The target was a JAB domain-containing protein from Hyphomicrobiales, and the binder was a nanobody of 126 residues, both numbered sequentially along the chains shown.

Target sequence: MISFDIGQSGQSLAFSGGVLEHFNRHRQTRFWQSEAGGLLFARFQLPVIDIEVATGPRRGDRRSRYSYRPDERAEQHEIDDMFSRGLHFVGCWHTHPENIASPSHIDRRNIADCVRRSHHALNGFIMVIVGRNPIPDGMYVSVSDESSVYQLRSSRNAASTDSSLTPSTRSLAHLERSSATLGSRT

Starting nanobody: QVQLVESGGGLVQAGGSLRLSCAVSGRTLSTKGMGWFRQAPGKEREFVATINLDLDDALYADSVKGRFTISRDTAKNMVFLQMNSLKIEDTALYYCAVSPKELFFFIGSEKAYHYWGQGTQVTVSS

Structure prediction before any mutation:
């Protein structure tokens, strides 16, 4: 199990061994492997967000070495099914063929749009990008709100960590207000 | 459009109790979470407690857990903070805050809350 602190909030993300194995199985370590992706599901148990299920890839996904487009109908079915089991849709994952994953401009736009259009449940959204390097070193993990993406760092011993000392909420709010596309006030 | 008015602050002896109220008026249909923050003189504003209004689930800062209880009255569009076993360290200006979105993330961060009251003073004396 690997844990990531969500700074200032007192919360953490925890990834189950099964989810980590699922990510590892789909790493693009061979030149012929296509990008894979899917959805992330957690139990609602504040302050720990336990990521217990990762879905995908699915037969209906459109995939290439450098692109991944999910079968949205299959995704909606997964969301409904997991909800009936007490698991909440909290984010997405996909792979990159690089050693250490980082989000593309498109990845950042997609997550920001998803957060803005989420009407019902979430004040944020998780993105995981899995590179070729062994987990967790090759992973990129972030939580996004309407205006900003916050990259998270893994914690090897959450019980002994003094807390992630991310900048104050005012610093983050200032960053949000500098975004021309996300709630600039006049 | 949303307005928040805190009340119930005052002076109380250590070991005593107070109950804060926050009345939310205006358009509240998109209000999903409500929280309390506090600011002591010379310190940054800090998280105290939050309640998710749809799920009726609550989270507390470690410093107040077991002593403070957040609750709500949905019919009156109010939220409360019951503060028991008060300590001198609890002296602060207490703010009510509201989010239009369900609070899964950033619960202890001010950025998750879009609307704020003016605050009510709580002073704990020895």
């Amino acid at each position: 199990m690997i844990s990531f602190d969500i700074g200032q909030s007192g919360q953490s993300l925890a990834f189950s061994g099964g989810v980590l194995e699922h990510f590892n199985r789909h790493r693009q370590t061979r030149f012929w492997q296509s990008e894979a992706g899917g959805l992330l599901f957690a139990r609602f148990q504040l302050p720990v967000i336990d990521i217990e299920v990762a879905t995908g890839p699915r037969r209906g996904d459109r995939r290439s070495r450098y692109s991944y487009r999910p079968d949205e109908r299959a995704e909606q079915h997964e969301i409904d099914d997991m909800f009936s089991r007490g698991l909440h849709f909290v984010g997405c994952w996909h792979t990159h063929p690089e050693n250490i994953a980082s989000p593309s401009h498109i990845d950042r736009r997609n997550i920001a749009d998803c957060v803005r259009r989420s009407h019902h449940a979430l004040n944020g959204f998780i993105m995981v990008i899995v590179g070729r390097n062994p987990i967790p070193d090759g992973m990129y993990v972030s939580v996004s709100d309407e205006s900003s993406v916050y990259q998270l760092r893994s914690s090897r011993n959450a019980a002994s960590t003094d807390s992630s000392l991310t900048p104050s909420t005012r610093s983050l709010a200032h960053l949000e207000r500098s975004s021309a596309t996300l709630g600039s006030r006049t | 459009q949303v307005q928040l008015v805190e009340s119930g602050g005052g002076l109380v002896q250590a070991g005593g109790s107070l109950r804060l109220s926050c009345a939310v008026s205006g358009r509240t249909l998109s209000t999903k979470g409500m929280g309390w923050f506090r600011q002591a003189p010379g310190k940054e504003r800090e998280f105290v407690a939050t309640i998710n209004l749809d799920l009726d689930d609550a989270l507390y800062a470690d410093s107040v857990k077991g002593r403070f209880t957040i609750s709500r009255d949905t019919a009156k569009n109010m939220v409360f903070l019951q503060m028991n076993s008060l300590k001198i360290e609890d002296t602060a200006l207490y703010y009510c805050a509201v989010s239009p979105k369900e609070l899964f993330f950033f619960i202890g961060s001010e950025k998750a809350y879009h609307y704020w009251g003016q605050g009510t003073q709580v002073t704990v004396s020895s």

The site lay on one face of the target. Its strands supplied F44, Q45, I49, H88, V90, I126, V143, S144 and Y150. The loops around them supplied I6, G7, Q8, S9 and Q11 on one side, L46 and P47 next to the F44 strand, and A121 to G124, D145, E146, S164 and L165 elsewhere along the rim. The surface therefore offered a greasy, partly aromatic floor, exposed loop backbone and a small acidic patch. Structures and outcomes alike were computed by a model, not measured, and whether any of these designs really binds is unknown. The starting nanobody had no placement on the target that could be trusted, so its own contacts cannot be described. Each round below was compared with the best design so far, the parent.

The first round made two edits, D57Q in CDR2 and H114D in CDR3. The double variant was predicted to bind the target far more strongly than the starting design, and it became the parent. In the new model the side chain of Q57 hydrogen-bonded to the backbone of the target's L46 and packed against that residue, while D114 made no lasting contact. A neutral amide may suit this stretch of backbone better than a carboxylate, but the two edits came together and the old contacts were unknown, so neither can be given the credit.

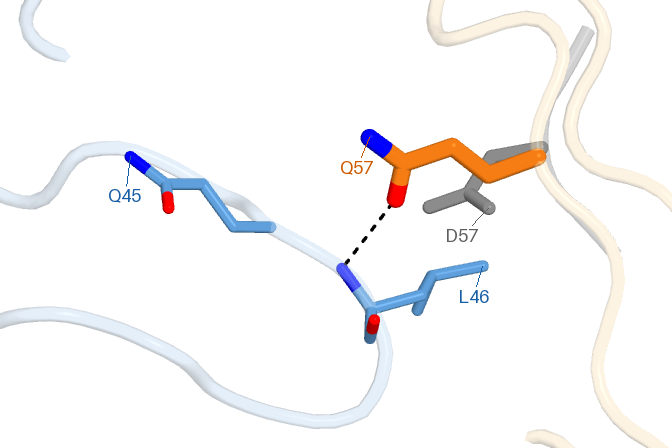
D57Q in close-up, with the old side chain in gray, the new one in orange and the target's Q45 and L46 in blue; the old binder is laid onto the new pose. These views use one predicted model apiece and draw its polar contacts as dashes; some don't hold up in repeat predictions, and the text doesn't count them.

The next round paired F106L with K111R, both in CDR3. With these edits the predicted interaction with the target was weakened, and the parent stayed. F106 had packed on the target's I6, V143 and Y150, and its backbone had bonded to Q11; L106 kept only V143 and Y150. K111 had formed a salt bridge with D145 and a hydrogen bond to Y150. R111 kept the salt bridge but exchanged the Y150 bond for one to S147. The binder also shifted, and its L103 gained packing on N123. The smaller, non-aromatic leucine probably covered less of the floor, though the arginine may have contributed to the loss.

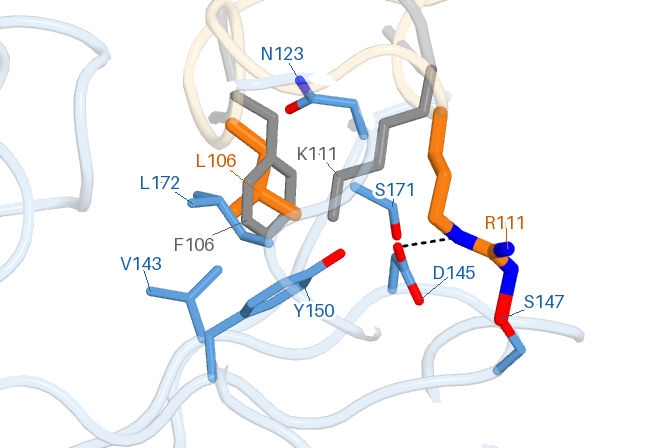
F106L and K111R in close-up, with the target's N123, V143, D145, S147 and Y150 among the residues drawn.

L55V in CDR2 and P100N in CDR3 were then tried together. With both, the binder was predicted to grip the target far worse, and the parent was kept. L55 had packed on the target's F44 and L46, whereas P100 had touched nothing steadily. The variant had no reliable placement, so its new contacts cannot be read. Valine is also hydrophobic but smaller, and it may have filled the space beside F44 and L46 less well; the pairing leaves that unproven.

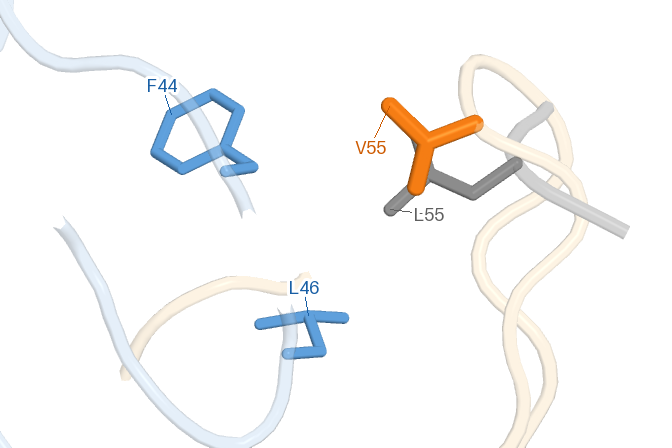
L55V in close-up beside the target's F44 and L46.

The following round joined P100A to F105W, both in CDR3. Predicted binding was far weaker than the parent's, so neither edit was carried forward. F105 had sat among the target's I49, V90, G124, I126 and V143, with its backbone bonded to N123. No dependable pose was found for the variant. Tryptophan is aromatic like phenylalanine but larger, and the pocket may have had no room for the extra bulk, although P100A was present too.

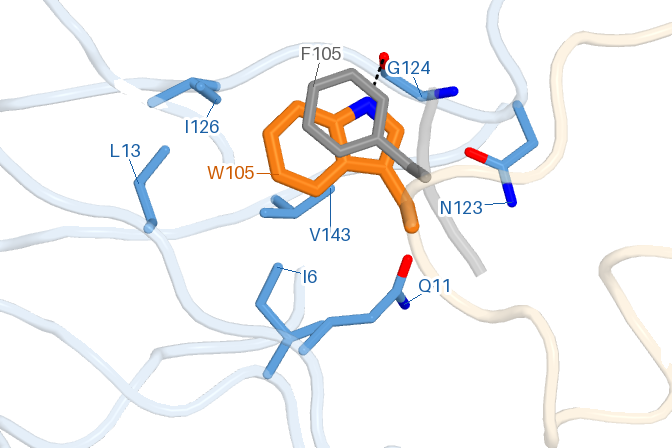
F105W in close-up, with the target's N123, G124, I126 and V143 among the residues drawn.

I107P, in CDR3, was tested alone. The modelled interaction with the target was greatly weakened, and the parent stood. I107 had packed on the target's Q11 and L46 while its backbone bonded to Q11. Proline has no backbone N–H to donate and restricts the chain, which may have disturbed this part of the loop. The variant's placement was too uncertain to show what replaced those contacts.

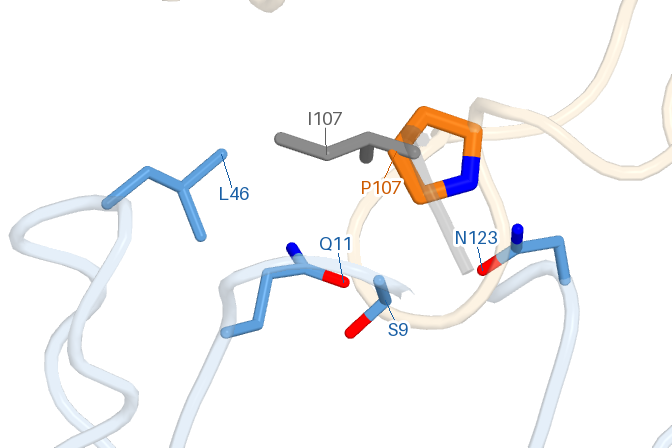
I107P in close-up, with the target's S9, Q11, L46 and N123.

Two tyrosines came next, L55Y in CDR2 and F104Y in CDR3. The binder was predicted to hold the target worse, and the parent remained. Y55 gave up the packing of L55 on the target's F44 and L46, and instead packed on and hydrogen-bonded to H88. Y104 kept the packing of F104 on F44 and L122 and its backbone bond to Q11, and added a backbone bond to N123 and a hydrogen bond to H88. The pose shifted, and K111 no longer packed on Y150. The added polar contacts apparently did not repay the lost hydrophobic ones, but the two tyrosines were not separated.

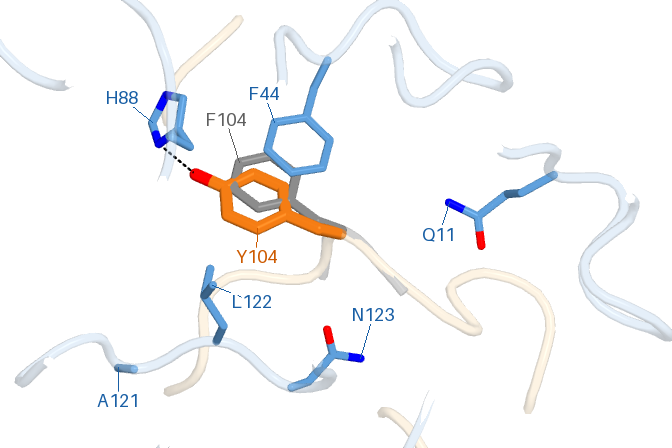
F104Y in close-up, with the target's Q11, F44, H88, L122 and N123 among the residues drawn.

The next pair brought in charge, with L55D in CDR2 and F105K in CDR3. This variant's predicted binding was far weaker than the parent's, and both edits were dropped. The parent's L55 packed on the target's F44 and L46, and its F105 filled the pocket lined by I49, V90, I126 and V143. The variant had no trustworthy pose. Placing charged groups against such hydrophobic surfaces is costly, which probably counted against both edits, in unknown shares.

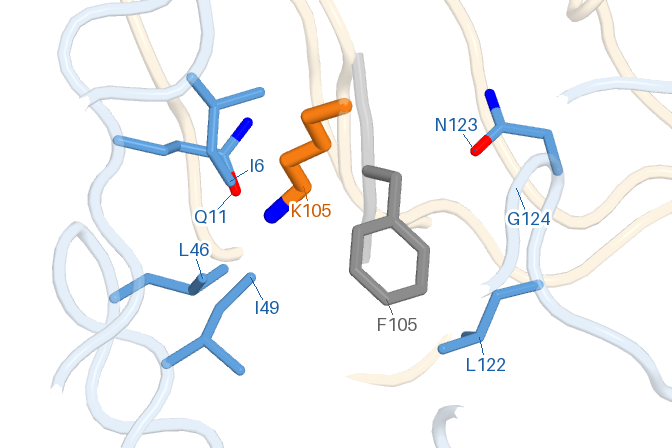
F105K in close-up, with the target's I49, L122, N123 and G124 among the residues drawn.

F105N then changed that CDR3 position by itself. The predicted interaction was again greatly weakened, and the parent was unchanged. The phenylalanine's packing on the target's I49, V90, G124, I126 and V143 had no visible successor, because the variant could not be placed with confidence. Asparagine is small and polar, a likely mismatch for a greasy pocket, and here no second edit shared the blame.

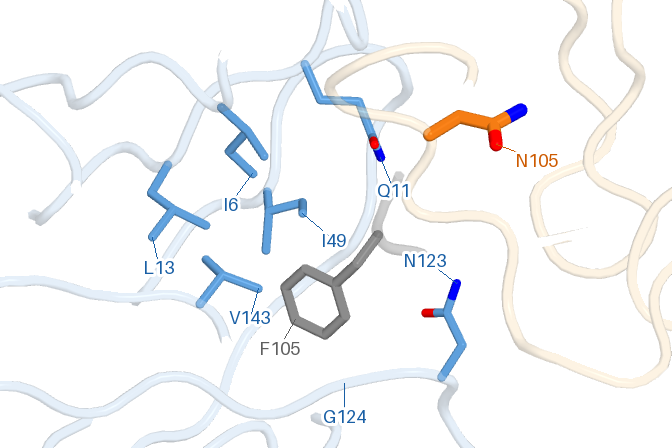
F105N laid onto the earlier design's pose, with the target's I49, N123, G124 and V143 among the residues drawn.

L55S in CDR2 and F104D in CDR3 followed. With them the binder was predicted to grip the target far worse, and the parent was retained. L55 had packed on the target's F44 and L46; F104 had packed on F44 and L122, with a backbone bond to Q11. Both edits put a polar group where a hydrophobic one had met F44, a probable handicap. No firm pose emerged, and the two effects cannot be divided.

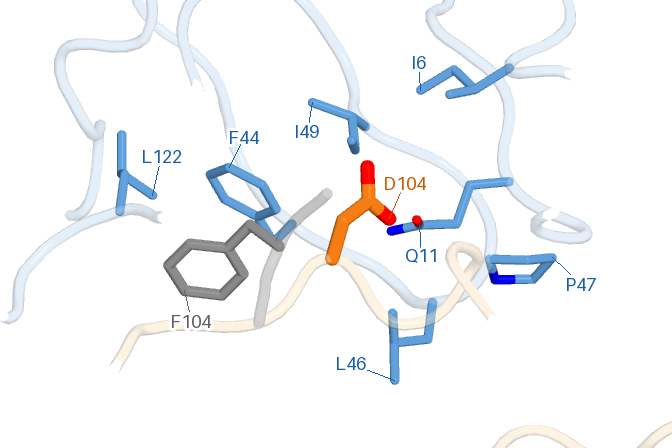
F104D laid onto the earlier design's pose, with the target's Q11, F44, L46 and L122 among the residues drawn.

S109E, in CDR3, was a single edit. Its predicted binding to the target was stronger than the parent's, and it became the new parent. S109 had made no steady contact. The side chain of E109 hydrogen-bonded to the backbone of the target's Q8 and S9 and packed on both, and the pose shifted. The longer, polar side chain probably reached loop backbone that serine had left unused.

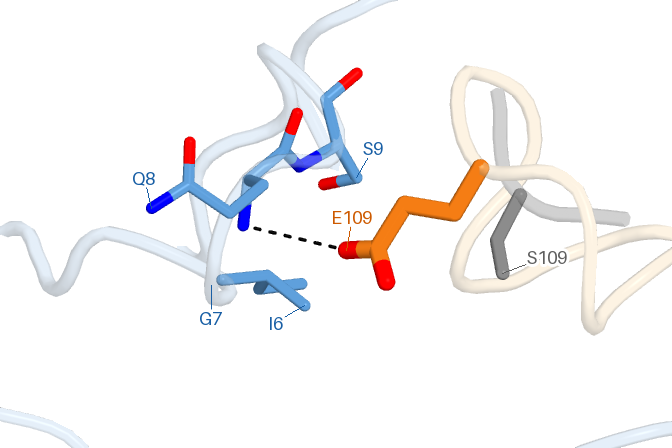
S109E in close-up, with the target's I6, G7, Q8 and S9.

A58S in CDR2 was next combined with G108N in CDR3. The modelled interaction was weakened, and the parent stayed. Residue 58 touched nothing steadily before or after. G108 had only grazed the target's S9, while N108 packed on it and its side chain hydrogen-bonded to the backbone of Q8 and S9. Yet the pose moved, L55 lost its packing on L46, and F105 lost V90. The new polar contacts may have come at the expense of hydrophobic ones.

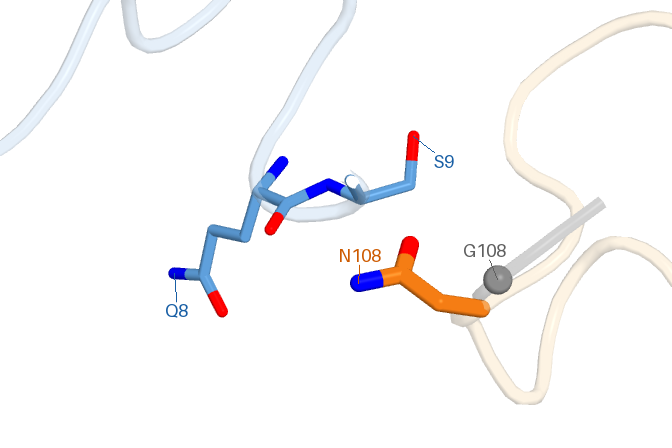
G108N in close-up beside the target's Q8 and S9.

F104M and G108Y, both in CDR3, were then introduced. The binder was predicted to hold the target about as well as before, and the parent was kept. M104 preserved the backbone bonds to the target's Q11 and N123 and the packing on F44 and L122, trading H88 for I49 and V90. Y108 packed on S9, G10, Q11 and P47, and I107 gained P47. Against this, Q57 lost its bond to the backbone of F44, and F105 lost V90. Gains and losses seem to have roughly cancelled, with methionine still offering a hydrophobic side chain at 104.

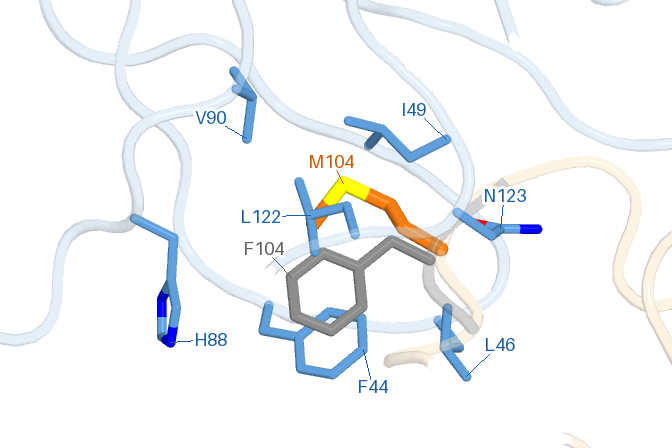
F104M in close-up, with the target's F44, I49, V90, L122 and N123 among the residues drawn.

L29S in CDR1 was paired with A58S, the CDR2 edit already seen beside G108N. Predicted binding was stronger than the parent's, and both edits were carried forward. Neither position made steady contact with the target before or after, although the pose shifted. The contacts do not explain the gain, and nothing shows which serine mattered.

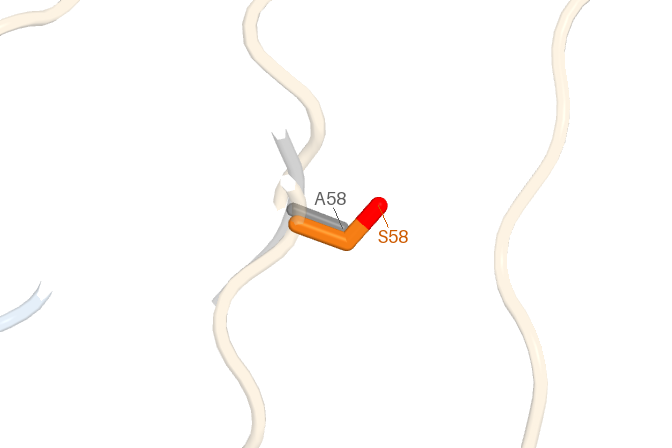
A58S in close-up, with the old binder laid onto the new pose and no target residue near enough to draw.

L55P in CDR2 and F104N in CDR3 formed the following pair. The predicted interaction was greatly weakened, and the parent held. P55 lost the packing of L55 on the target's F44 and L46. N104 kept its predecessor's contacts, namely backbone bonds to Q11 and N123 and packing on F44 and L122. As the pose shifted, Q57 lost its bonds to the backbone of F44 and L46, and E109 no longer packed on S9. The visible damage lay mostly around CDR2, which hints at L55P without isolating it.

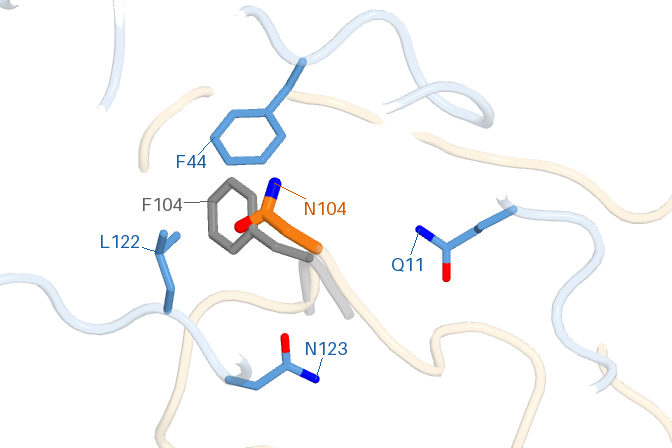
F104N in close-up, with the target's Q11, F44, L122 and N123.

A112N, late in CDR3, was tried alone. The binder was predicted to grip the target far worse, and the edit was not kept. Residue 112 only brushed the target's N123 in both models. Elsewhere, L55 lost L46 and F105 lost F44 and N123, while L59 gained Q11 and F105 gained I6. The direct contacts do not explain so large a fall; the shifted pose may.

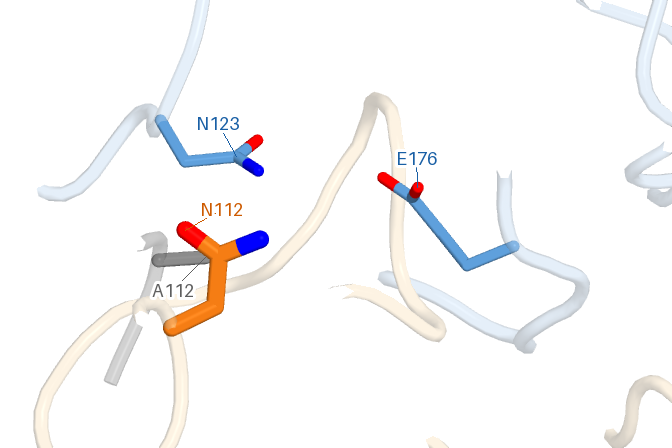
A112N in close-up, with the target's N123 and E176.

I107P returned in the next round, now joined by G108N. Predicted binding was far weaker than the parent's, which remained in place. P107 still packed on the target's Q11 but lost L46 and the backbone bond to Q11. N108 packed on S9. E102 gained backbone bonds to A121 and N123, and K101 gained L122, but L59 lost P47, F105 lost F44, and E109 lost its bond to the backbone of Q8. Proline's inability to donate a backbone hydrogen bond may have contributed, as before, though the asparagine was also present.

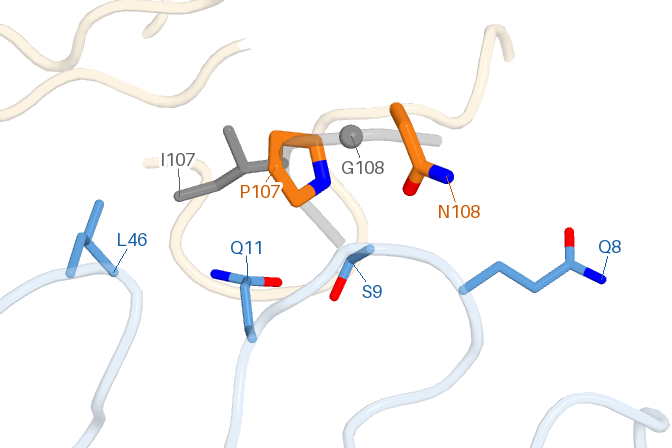
I107P and G108N in close-up, with the target's Q8, S9, Q11 and L46.

G108N was finally tested on its own. The predicted interaction was greatly weakened, and the parent was unchanged. The side chain of N108 bonded to the backbone of the target's S9 and packed on that residue, and E102 gained backbone bonds to A121 and N123. But E109 lost its bond to the backbone of Q8, L55 lost L46, and F105 lost F44. The extra polar contacts probably did not make up for that displacement.

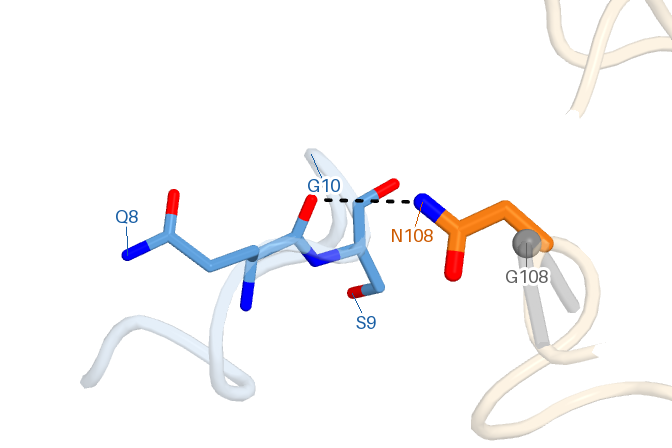
G108N in close-up, with the old binder laid onto the new pose beside the target's Q8, S9 and G10.

The best design was therefore the parent left by the L29S and A58S round, which also carried D57Q, H114D and S109E. It was predicted to bind far better than the starting nanobody, with a confidently modelled interface.

Final nanobody: QVQLVESGGGLVQAGGSLRLSCAVSGRTSSTKGMGWFRQAPGKEREFVATINLDLDQSLYADSVKGRFTISRDTAKNMVFLQMNSLKIEDTALYYCAVSPKELFFFIGEEKAYDYWGQGTQVTVSS

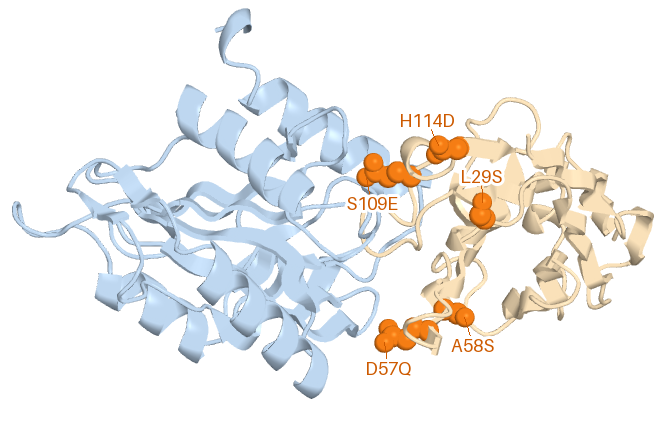
The whole final complex, with the target in pale blue, the binder in pale orange and the side chains that differ from the start as orange spheres.

What this target appeared to want was a hydrophobic CDR3 tip held in place by polar contacts at its edges. The predictions favor phenylalanine at binder position 105, in the pocket formed by the target's I49, V90, I126 and V143; asparagine alone failed there by a wide margin, and tryptophan and lysine did so in pairs. They also favor leucine at 55, against F44 and L46, since every replacement tried fared worse, though always beside another edit. At 104 a hydrophobic side chain looks safest: methionine was tolerated in its pairing, while the polar replacements came only in losing pairs. Phenylalanine at 106 and lysine at 111, which faces D145 and Y150, are best kept, with the doubt that they were changed together.

Around this core, the predictions favor a side chain at 109 that can reach the backbone of Q8 and S9, as glutamate did, and glutamine at 57 for the backbone of F44 and L46, though its own share of the first gain is unknown. They speak against proline at 107 and asparagine at 108 or 112. The serines at 29 and 58 are worth keeping as a pair, for reasons the contacts do not reveal. The broader lesson is to judge a new hydrogen bond by what the rest of the interface gives up for it: at 108, added polar contacts accompanied a poorer predicted fit whenever asparagine was tried.